The target is a trehalase family glycosidase from Enterobacteriaceae, possibly a single domain of it.

Target sequence: VVPGGGFREGYYLDNYFTMLGLAESGPWGKISDMGDNFSYEIDTFGHIPHGKRSYYLSRSQPPFFSLMVELLATHDKDALKKYRPQMEKEYTYWMEGVESLQPGQANQRVVKLDDGSVLNRYWDDRDTPRPESWLDDITTAKSNPNRPATEIYRDLRSAAASGWDFSSRWMDDPQKLGTIRTTSIVPVDLNALMFKMEKLLARAGQ

Starting minibinder sequence: MRVLKHSGEVVLYIGDYDAEYVMAEYDEEENTFTPNSELAFSIKNGDIEPRPLDRKVEIKNERQKAMAKVFLEILKEMEEE

In silico complex, binder last:
């Protein structure tokens, strides 16, 4: 159940929790079909878009596919091997550009700290108002005219990608949405998910 | 910024408040999430100047709650390794 209406139509993130619920009753064929559908999206787009509509292509929700594969593996011992190529593609998406990134730089979903540490952030490739919430985003940008509107649009899009939406988690001032700064935060939970993905990929290669 | 001193250095948690530091917490009674090891940064002249965030965040819906719990389960797994 998600407040804010209108964005549960096949969202990447929400489907993981659906799969968890289905696993309790045991229709593993359906759970496997869901995994195959997400595998197809990774093969087609290079990642799982936030949702089904074309305007979701510019971003991903948290990378839960590896958790979906882990769930399937509790039932099918070959699941890690079967879905390894797609997990590798999604990992590549999240790490895109890392090989040319210098310490102190950030690019798309990757932040390389001054000490060389490689971490991830939420990032939407576009910096325009969201088509699905156009008026709201324009209103938010106008509420803080001291910041470039394009920066606010991208931070709003990136917060939506996180699944936390416009939580105070992403705002300098929790009472002012226009202070949103999602793309300049390294979220601890996203990076835990990336660590998990790395471990599952290592297991899949055994 | 605090660098995690064990297996999760690059990807996981970077932060240290106290001797018994907790990377993140979920409070069932308050319905709040505290991601103690998050970093805020700014890019100046090609440099990143990270600073830790110590922010308690109110859980507003079931999705946020579910996500926080998934994260805490991952943390538990990492500690067992």
């Amino acid at each position: 159940v998600v407040p804010g209406g209108g964005f549960r139509e096949g969202y990447y993130l929400d489907n993981y929790f659906t799969m968890l619920g289905l696993a309790e009753s045991g229709p593993w064929g359906k759970i496997s079909d869901m995994g195959d559908n997400f595998s197809y999206e990774i093969d087609t787009f290079g990642h799982i878009p936030h949702g089904k509509r074309s305007y979701y292509l510019s971003r991903s929700q948290p990378p839960f596919f590896s958790l979906m594969v882990e769930l399937l593996a509790t039932h099918d011992k070959d699941a890690l091997k079967k879905y390894r190529p797609q997990m590798e593609k999604e990992y590549t998406y999240w790490m895109e550009g890392v090989e040319s990134l210098q310490p102190g730089q950030a690019n798309q979903r990757v932040v390389k700290l001054d000490d060389g540490s490689v971490l991830n952030r939420y990032w939407d490739d576009r910096d325009t108002p969201r088509p699905e919430s156009w008026l709201d985003d324009i209103t938010t940008a106008k509420s803080n005219p001291n910041r470039p509107a394009t920066e606010i649009y991208r931070d709003l899009r990136s917060a939506a990608a996180s699944g936390w939406d416009f939580s105070s988690r992403w705002m300098d001032d929790p009472q002012k949405l226009g202070t949103i700064r999602t793309t300049s935060i390294v979220p601890v939970d996203l990076n835990a998910l990336m660590f998990k993905m790395e471990k599952l990929l290592a297991r899949a290669g055994q | 910024m605090r660098v995690l001193k064990h297996s999760g250095e690059v990807v996981l948690y970077i932060g240290d408040y106290d001797a018994e530091y907790v990377m993140a917490e979920y409070d069932e009674e308050e319905n709040t999430f505290t991601p103690n090891s998050e970093l805020a940064f700014s890019i100046k002249n090609g440099d990143i100047e990270p600073r830790p965030l110590d922010r308690k965040v109110e859980i507003k819906n079931e999705r946020q709650k579910a996500m926080a719990k998934v994260f805490l389960e991952i943390l538990k797994e990492m500690e067992e390794e």

All structures and binding outcomes here are computational predictions, not experimental measurements.

Step 1 changes the binder by V11Y, Y13F, F41N and R55Y. F41 lies against the target's V111 and S184 to V186, while R55 hydrogen bonds to the target backbone. The calculation strongly disfavors the result. The binder shifts, and neither N41 nor Y55 finds a lasting partner. Losing both attachments probably outweighs F13's new contact with target V188.

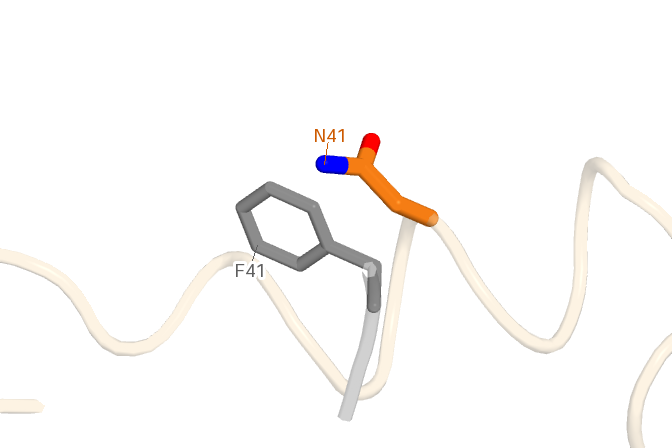
F41N, with the old binder laid onto the new pose: the old side chain is gray, the new one orange, and target residues, blue when drawn, are out of range here. Only one of the repeated predictions is pictured each time, with dashes for its possible hydrogen bonds; a bond that most other predictions lack is treated as absent in the text.

Step 2 returns to the start with L12V, F41D, D47E and A66I. Besides F41's hydrophobic patch, this involves D47, near the target's like-charged D114, and A66, on target F17. The variant is disfavored. D41 forms a salt bridge with target R181, seemingly a poor trade for the ring's packing, and binder E38 loses its bridge to target R169.

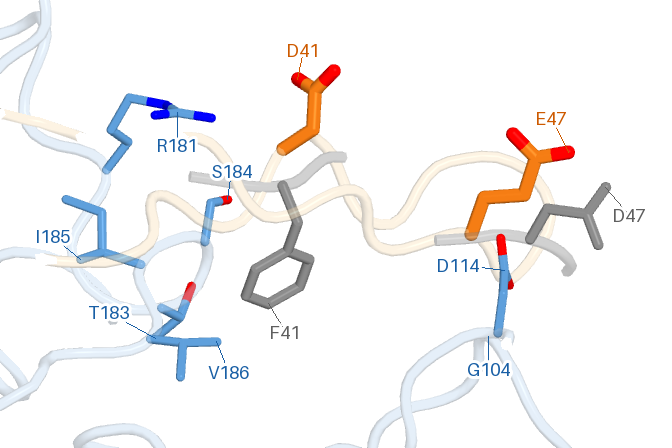
F41D and D47E, with target D114, R181 and T183 to V186.

Step 3 tries E38D, V70T, F71Y and E81S. E38 and E81 pair with the target's R169 and K199, V70 touches target F17, and F71 rests on target V188, D189 and A192. The calculation favors this set, which becomes the best design so far. D38 keeps its salt bridge and meets target I185, while Y71 settles against target F64, D189 and L193. T70 and S81 only graze the surface. A better fit at 38 or 71 may be responsible, though neither change is tested alone.

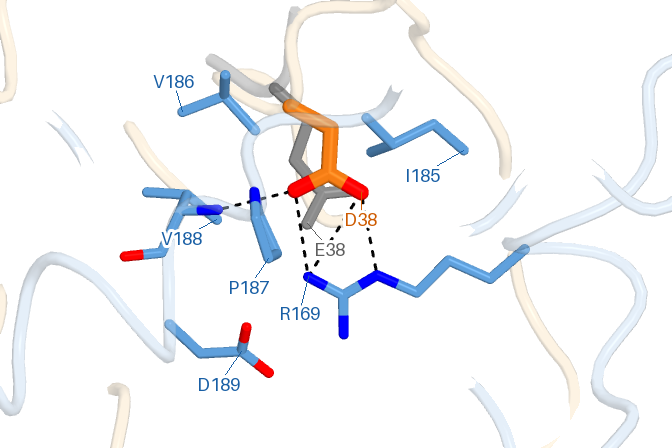
E38D, with target R169 and I185 to D189.

Step 4 adds F33E, L39G, F41L and S81T to that design. F33 touches target W164, and the backbones of L39 and F41 pair with target V186 and S184. This combination is heavily disfavored. The binder moves, E33 loses hold of the tryptophan, and L41 takes over the backbone bond to target V186. Flexible glycine may let the strand slip out of register.

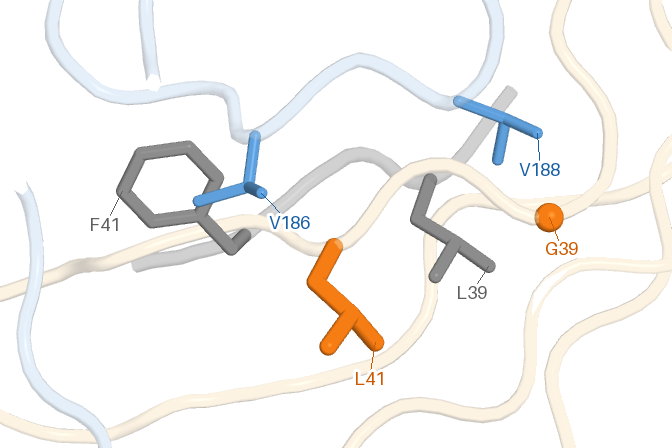
F41L and L39G, with the old binder laid onto the new pose beside target V186 and V188.

Step 5 makes R2I, L4Q, D38W and L75R. R2 has a polar network with target V118, N120, N191 and E198, and L4 also touches target N191. D38 pairs with target R169, and L75 covers target V188 and A192. The changes are disfavored. I2, Q4 and R75 all disengage, and W38 exchanges the salt bridge for target L113 and V186. Arginine plausibly suits the nonpolar site at 75 poorly.

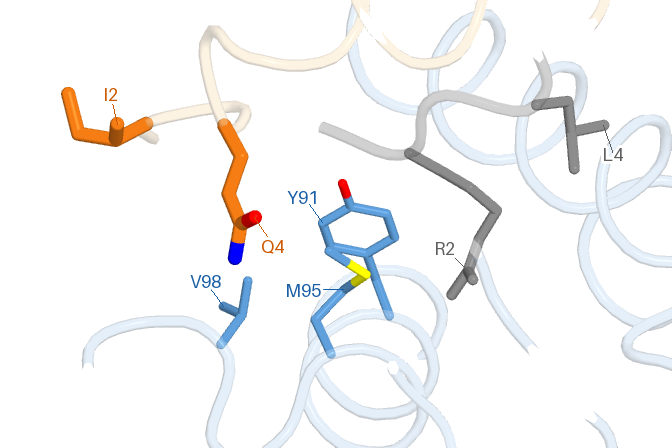
R2I and L4Q, with the old binder laid onto the new pose near target Y91, M95 and V98.

Step 6 brings R2K, S37I, I48L and I74L. R2 holds its network, S37 touches target V188, I48 meets target G104, Q105 and L113, and I74 meets target L67 and A192. The calculation disfavors the variant. K2 retains none of the network, L48 leaves target L113, and L74 moves from target A192 toward L193 and K196. Similar chemistry apparently does not guarantee a similar fit.

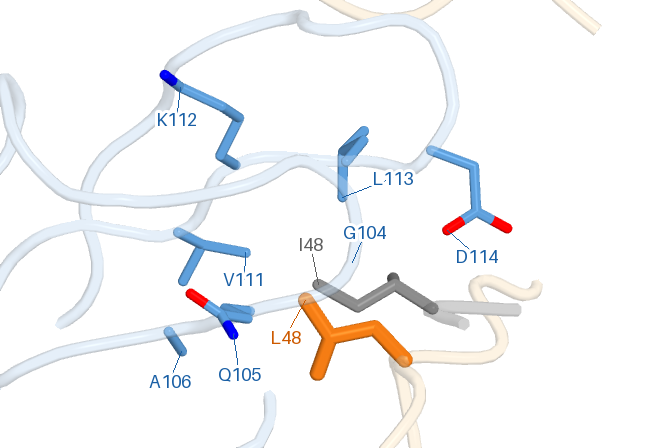
I48L, with target G104 to A106 and V111 to D114.

Step 7 tests L39I, R51H, A68P and Y71K. L39 pairs with the target backbone, R51 bridges to target D172, A68 grazes target W164, and Y71 lies against target F64, D189 and L193. The set is strongly disfavored, and no reliable binding arrangement emerges. Proline may break the binder's helix, and lysine puts a charge where a ring was packed.

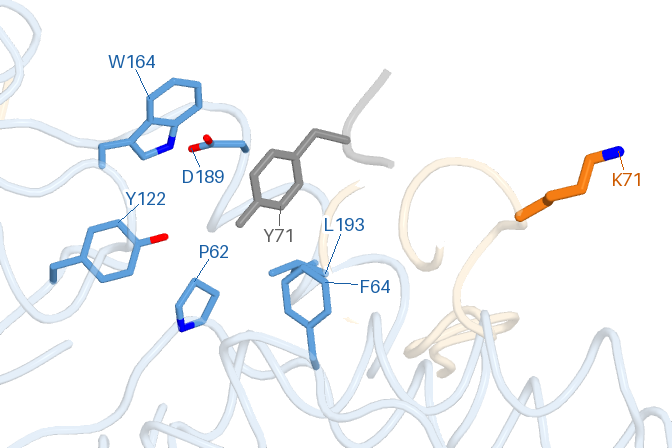
Y71K laid onto the earlier design's pose, with target F64, W164, D189 and L193.

Step 8 introduces R2N, L4H, V57Y and M78Y. R2 and L4 both reach target N191, V57 touches target R169, and M78 spans target A192 and F195. This version comes out disfavored. Y57 adds contacts with target W164 and W170, but N2 and H4 largely let go, and Y78 keeps only target F195. The scattered losses may outweigh the added aromatic packing.

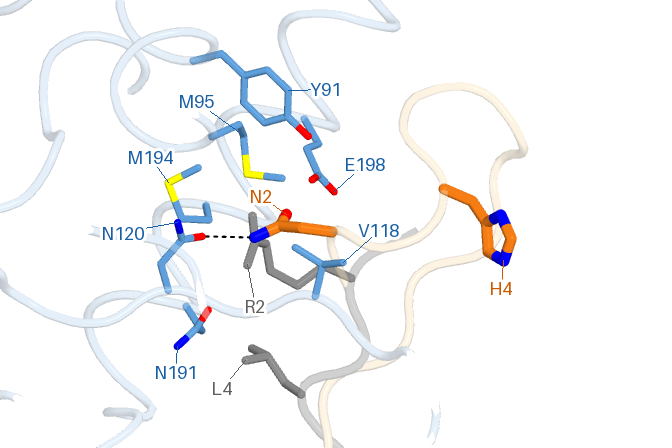
R2N and L4H, with target Y91, N120, N191 and E198.

Step 9 applies S7N, A40V, P50Y and T70L. S7 and P50 have no regular partners, A40 skims target R181, S184 and I185, and T70 skims target F17, F64 and L67. The result is favored, and all four changes carry forward in the best design so far. L70 nestles among target Y16, F17, F64 and L67, and V40 leans on target R181. Y50 covers target L113 and hydrogen bonds to D114 beside it, while N7 stays free. Filling underused surfaces is the likely gain, although the credit cannot be divided.

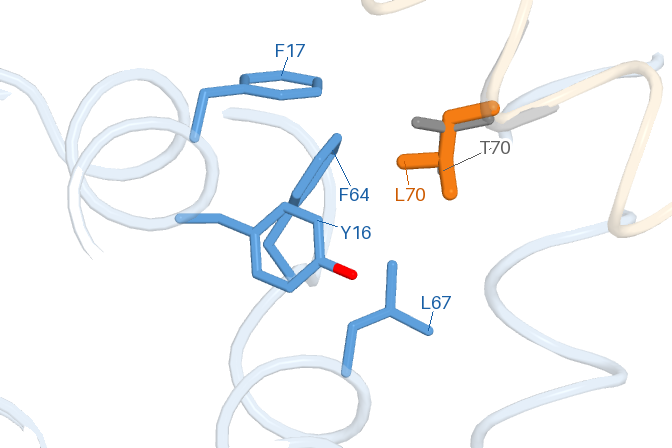
T70L, with target Y16, F17, F64 and L67.

Step 10 makes Y50S, V57L, N61H and R63Q. Y50 holds target L113 and D114, V57 touches target R169, and N61 brushes target G5 and G6. R63 forms salt bridges with target D14 and D165. The calculation heavily disfavors this variant and cannot place it with confidence. Removing the charge between two acids is a plausible cause, as is losing the tyrosine ring.

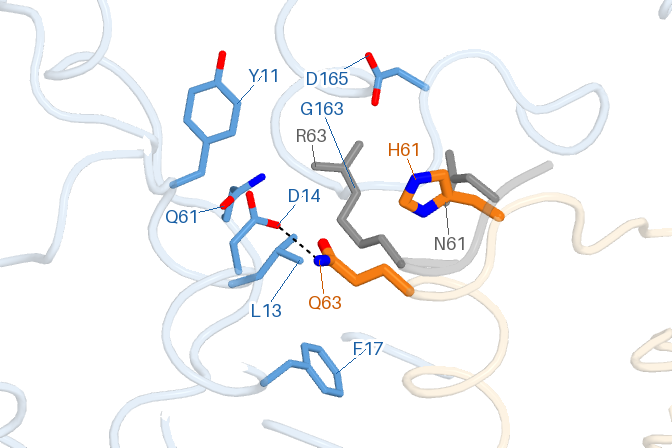
R63Q and N61H, with target L13, D14, F17 and D165.

Step 11 tries R2A, D38S, V40A and E62L. R2 and D38 bridge to the target's E198 and R169, V40 rests on target R181, and E62 hardly reaches the target. The combination is disfavored. Both alanines make only faint contact, and S38 keeps a hydrogen bond to the backbone of target V188 without the salt bridge. L62's contact with target G5 seems too little compensation.

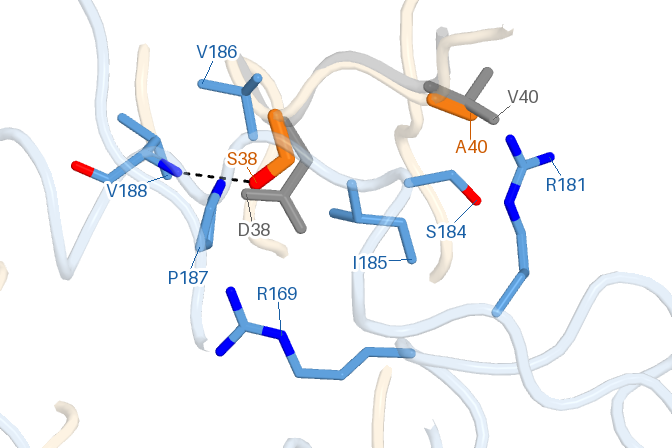
D38S and V40A, with target R169, R181 and S184 to V188.

Step 12 combines V40A, K56E, N61Q and L70A. K56 and N61 sit at the fringe, V40 touches target R181, and L70 occupies the hydrophobic cluster around target F17 and F64. These changes are strongly disfavored, leaving no dependable model of the complex. Alanine is probably too small for that cluster, though the other changes may contribute.

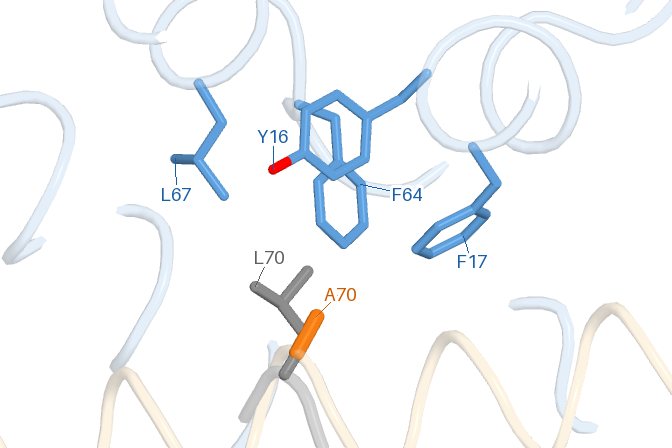
L70A, with target Y16, F17, F64 and L67.

Step 13 tests D38S, K56E, A66R and I74V. D38 pairs with target R169, K56 brushes target S168, A66 touches target F17, and I74 spans target L67 and A192. The calculation disfavors the set. E56 and R66 keep the same partners, but S38 again lacks the salt bridge and V74 falls short of target L67, making those two the likelier causes.

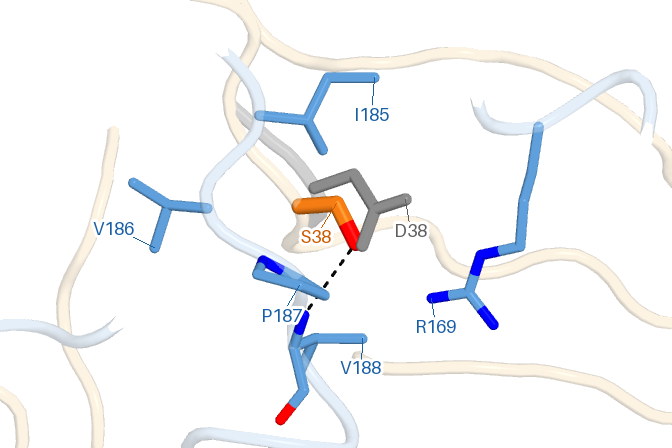
D38S, with target R169 and I185 to V188.

Step 14 brings L39A, I48K, I74K and M78W. L39 pairs with target V186, I48 sits on target G104, L113 and D114, and I74 and M78 share target A192. The variant is disfavored by a wide margin, and its placement is uncertain. Lysines at two packing positions may be costly, since burying a charge means stripping away its water.

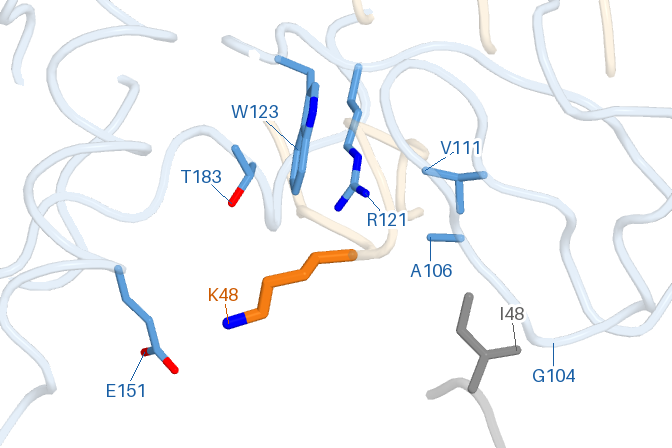
I48K laid onto the earlier design's pose, with target G104, A106, V111 and R121.

Step 15 introduces R2H, F41L, I43R and L75M. R2 has its polar network, F41 covers target V111 and T183 to V186, I43 touches target Q105 and A106, and L75 touches target V188 and A192. The calculation is roughly indifferent, so the best design so far stays. H2 and R43 disengage, but L41 keeps the backbone bond and much of the packing, and M75 keeps both partners. Hydrophobic substitutes appear tolerable here, and R2's network looks dispensable, so its loss alone may not explain earlier setbacks.

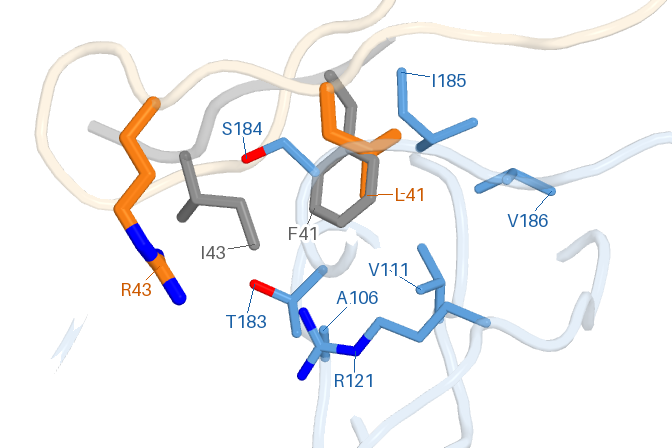
F41L and I43R, with target A106, V111 and T183 to V186.

Step 16 applies S37V, F41S, A66W and E77D. S37 touches target V188, F41 fills its patch, A66 meets target F17, and E77 bridges to target K196. The outcome is disfavored. S41 preserves backbone bonding without the packing, and the shorter D77 loses its bridge. W66 adds target P3 and F7, apparently without making up the difference.

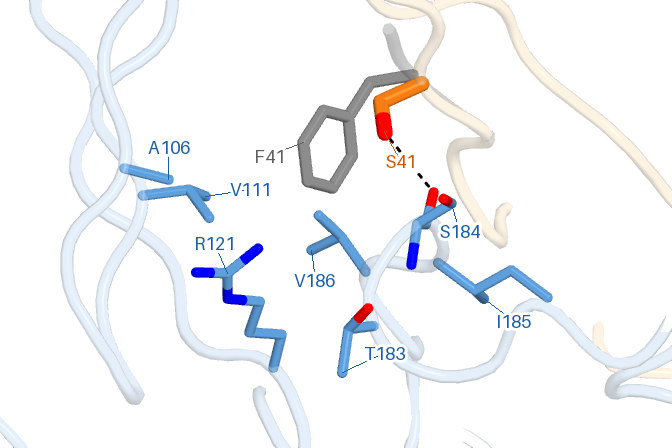
F41S, with target V111 and T183 to V186.

Step 17 makes M1F, F41Y, R63I and M78E. M1 is free, F41 lies against target V111 and V186, R63 pairs with target D14 and D165, and M78 covers target A192 and F195. The calculation strongly disfavors them together. Y41 retains much of the packing and adds a hydrogen bond to target R121. Suspicion therefore falls more on I63, which forms neither salt bridge, and E78, which sets a charge against target F195.

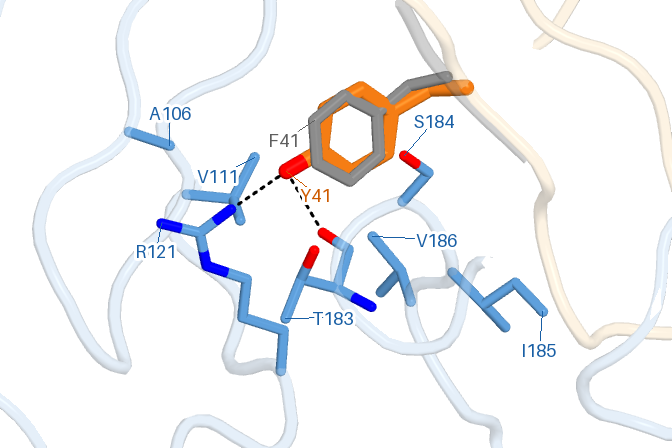
F41Y, with target V111, R121 and T183 to V186.

Step 18 tries L39M, Q64V, A66Y and L75M. L39 pairs with target V186, Q64 hydrogen bonds to the backbone of target W164, A66 touches target F17, and L75 covers target V188 and A192. This set is heavily disfavored. M39 and Y66 keep their partners, but V64 loses the hydrogen bond, M75 leaves target A192, and binder R63 loses its bridge to target D165. Disturbance around 63 and 64 may matter, though the contacts do not fully explain so large a drop.

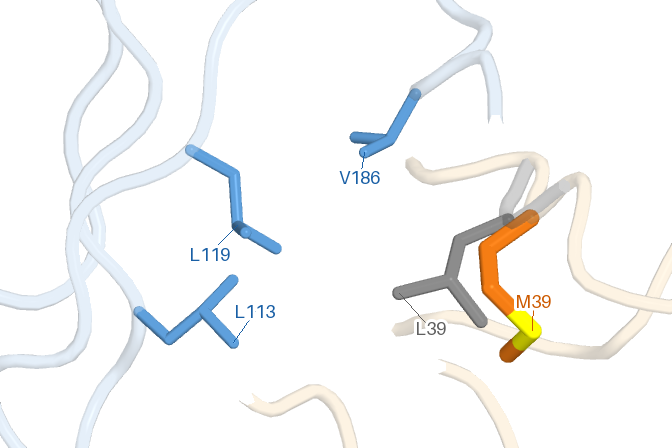
L39M, with target L113, L119 and V186.

The best design overall comes from step 9 and differs from the start by S7N, E38D, A40V, P50Y, V70L, F71Y and E81S. Its interface is predicted with confidence.

Final sequence: MRVLKHNGEVVLYIGDYDAEYVMAEYDEEENTFTPNSDLVFSIKNGDIEYRPLDRKVEIKNERQKAMAKLYLEILKEMEES

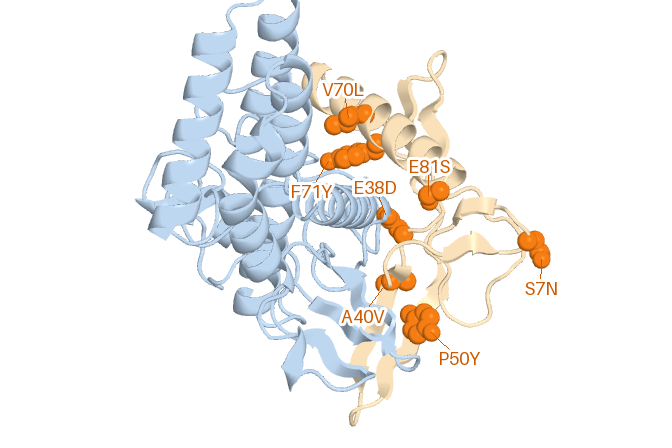
The final complex, with the target pale blue, the binder pale orange and side chains that differ from the start as orange spheres.

The predictions favor a binder that grips this target with both a strand and a helix. On the strand, positions 39 and 41 pair with the backbone of target V186 and S184, and 41 wants a sizable hydrophobic side chain, phenylalanine or perhaps leucine. Binder V40, I48 and Y50 extend the packing to target R181 and L113. On the helix, the preferred pattern is leucine at 70 in the cluster around target F17 and F64, tyrosine at 71, and nonpolar residues at 74, 75 and 78 around target A192.

Around that core, the predictions favor matched polar partners: aspartate at 38 for target R169, arginine at 63 for target D14 and D165, glutamine at 64 for the backbone of target W164, and glutamate at 77 for target K196. They disfavor designs that put small polar residues at 41, alanine at 70, charges at packing positions, glycine in the pairing strand or proline in the helix. Because every step bundles several changes, each of these preferences remains an inference.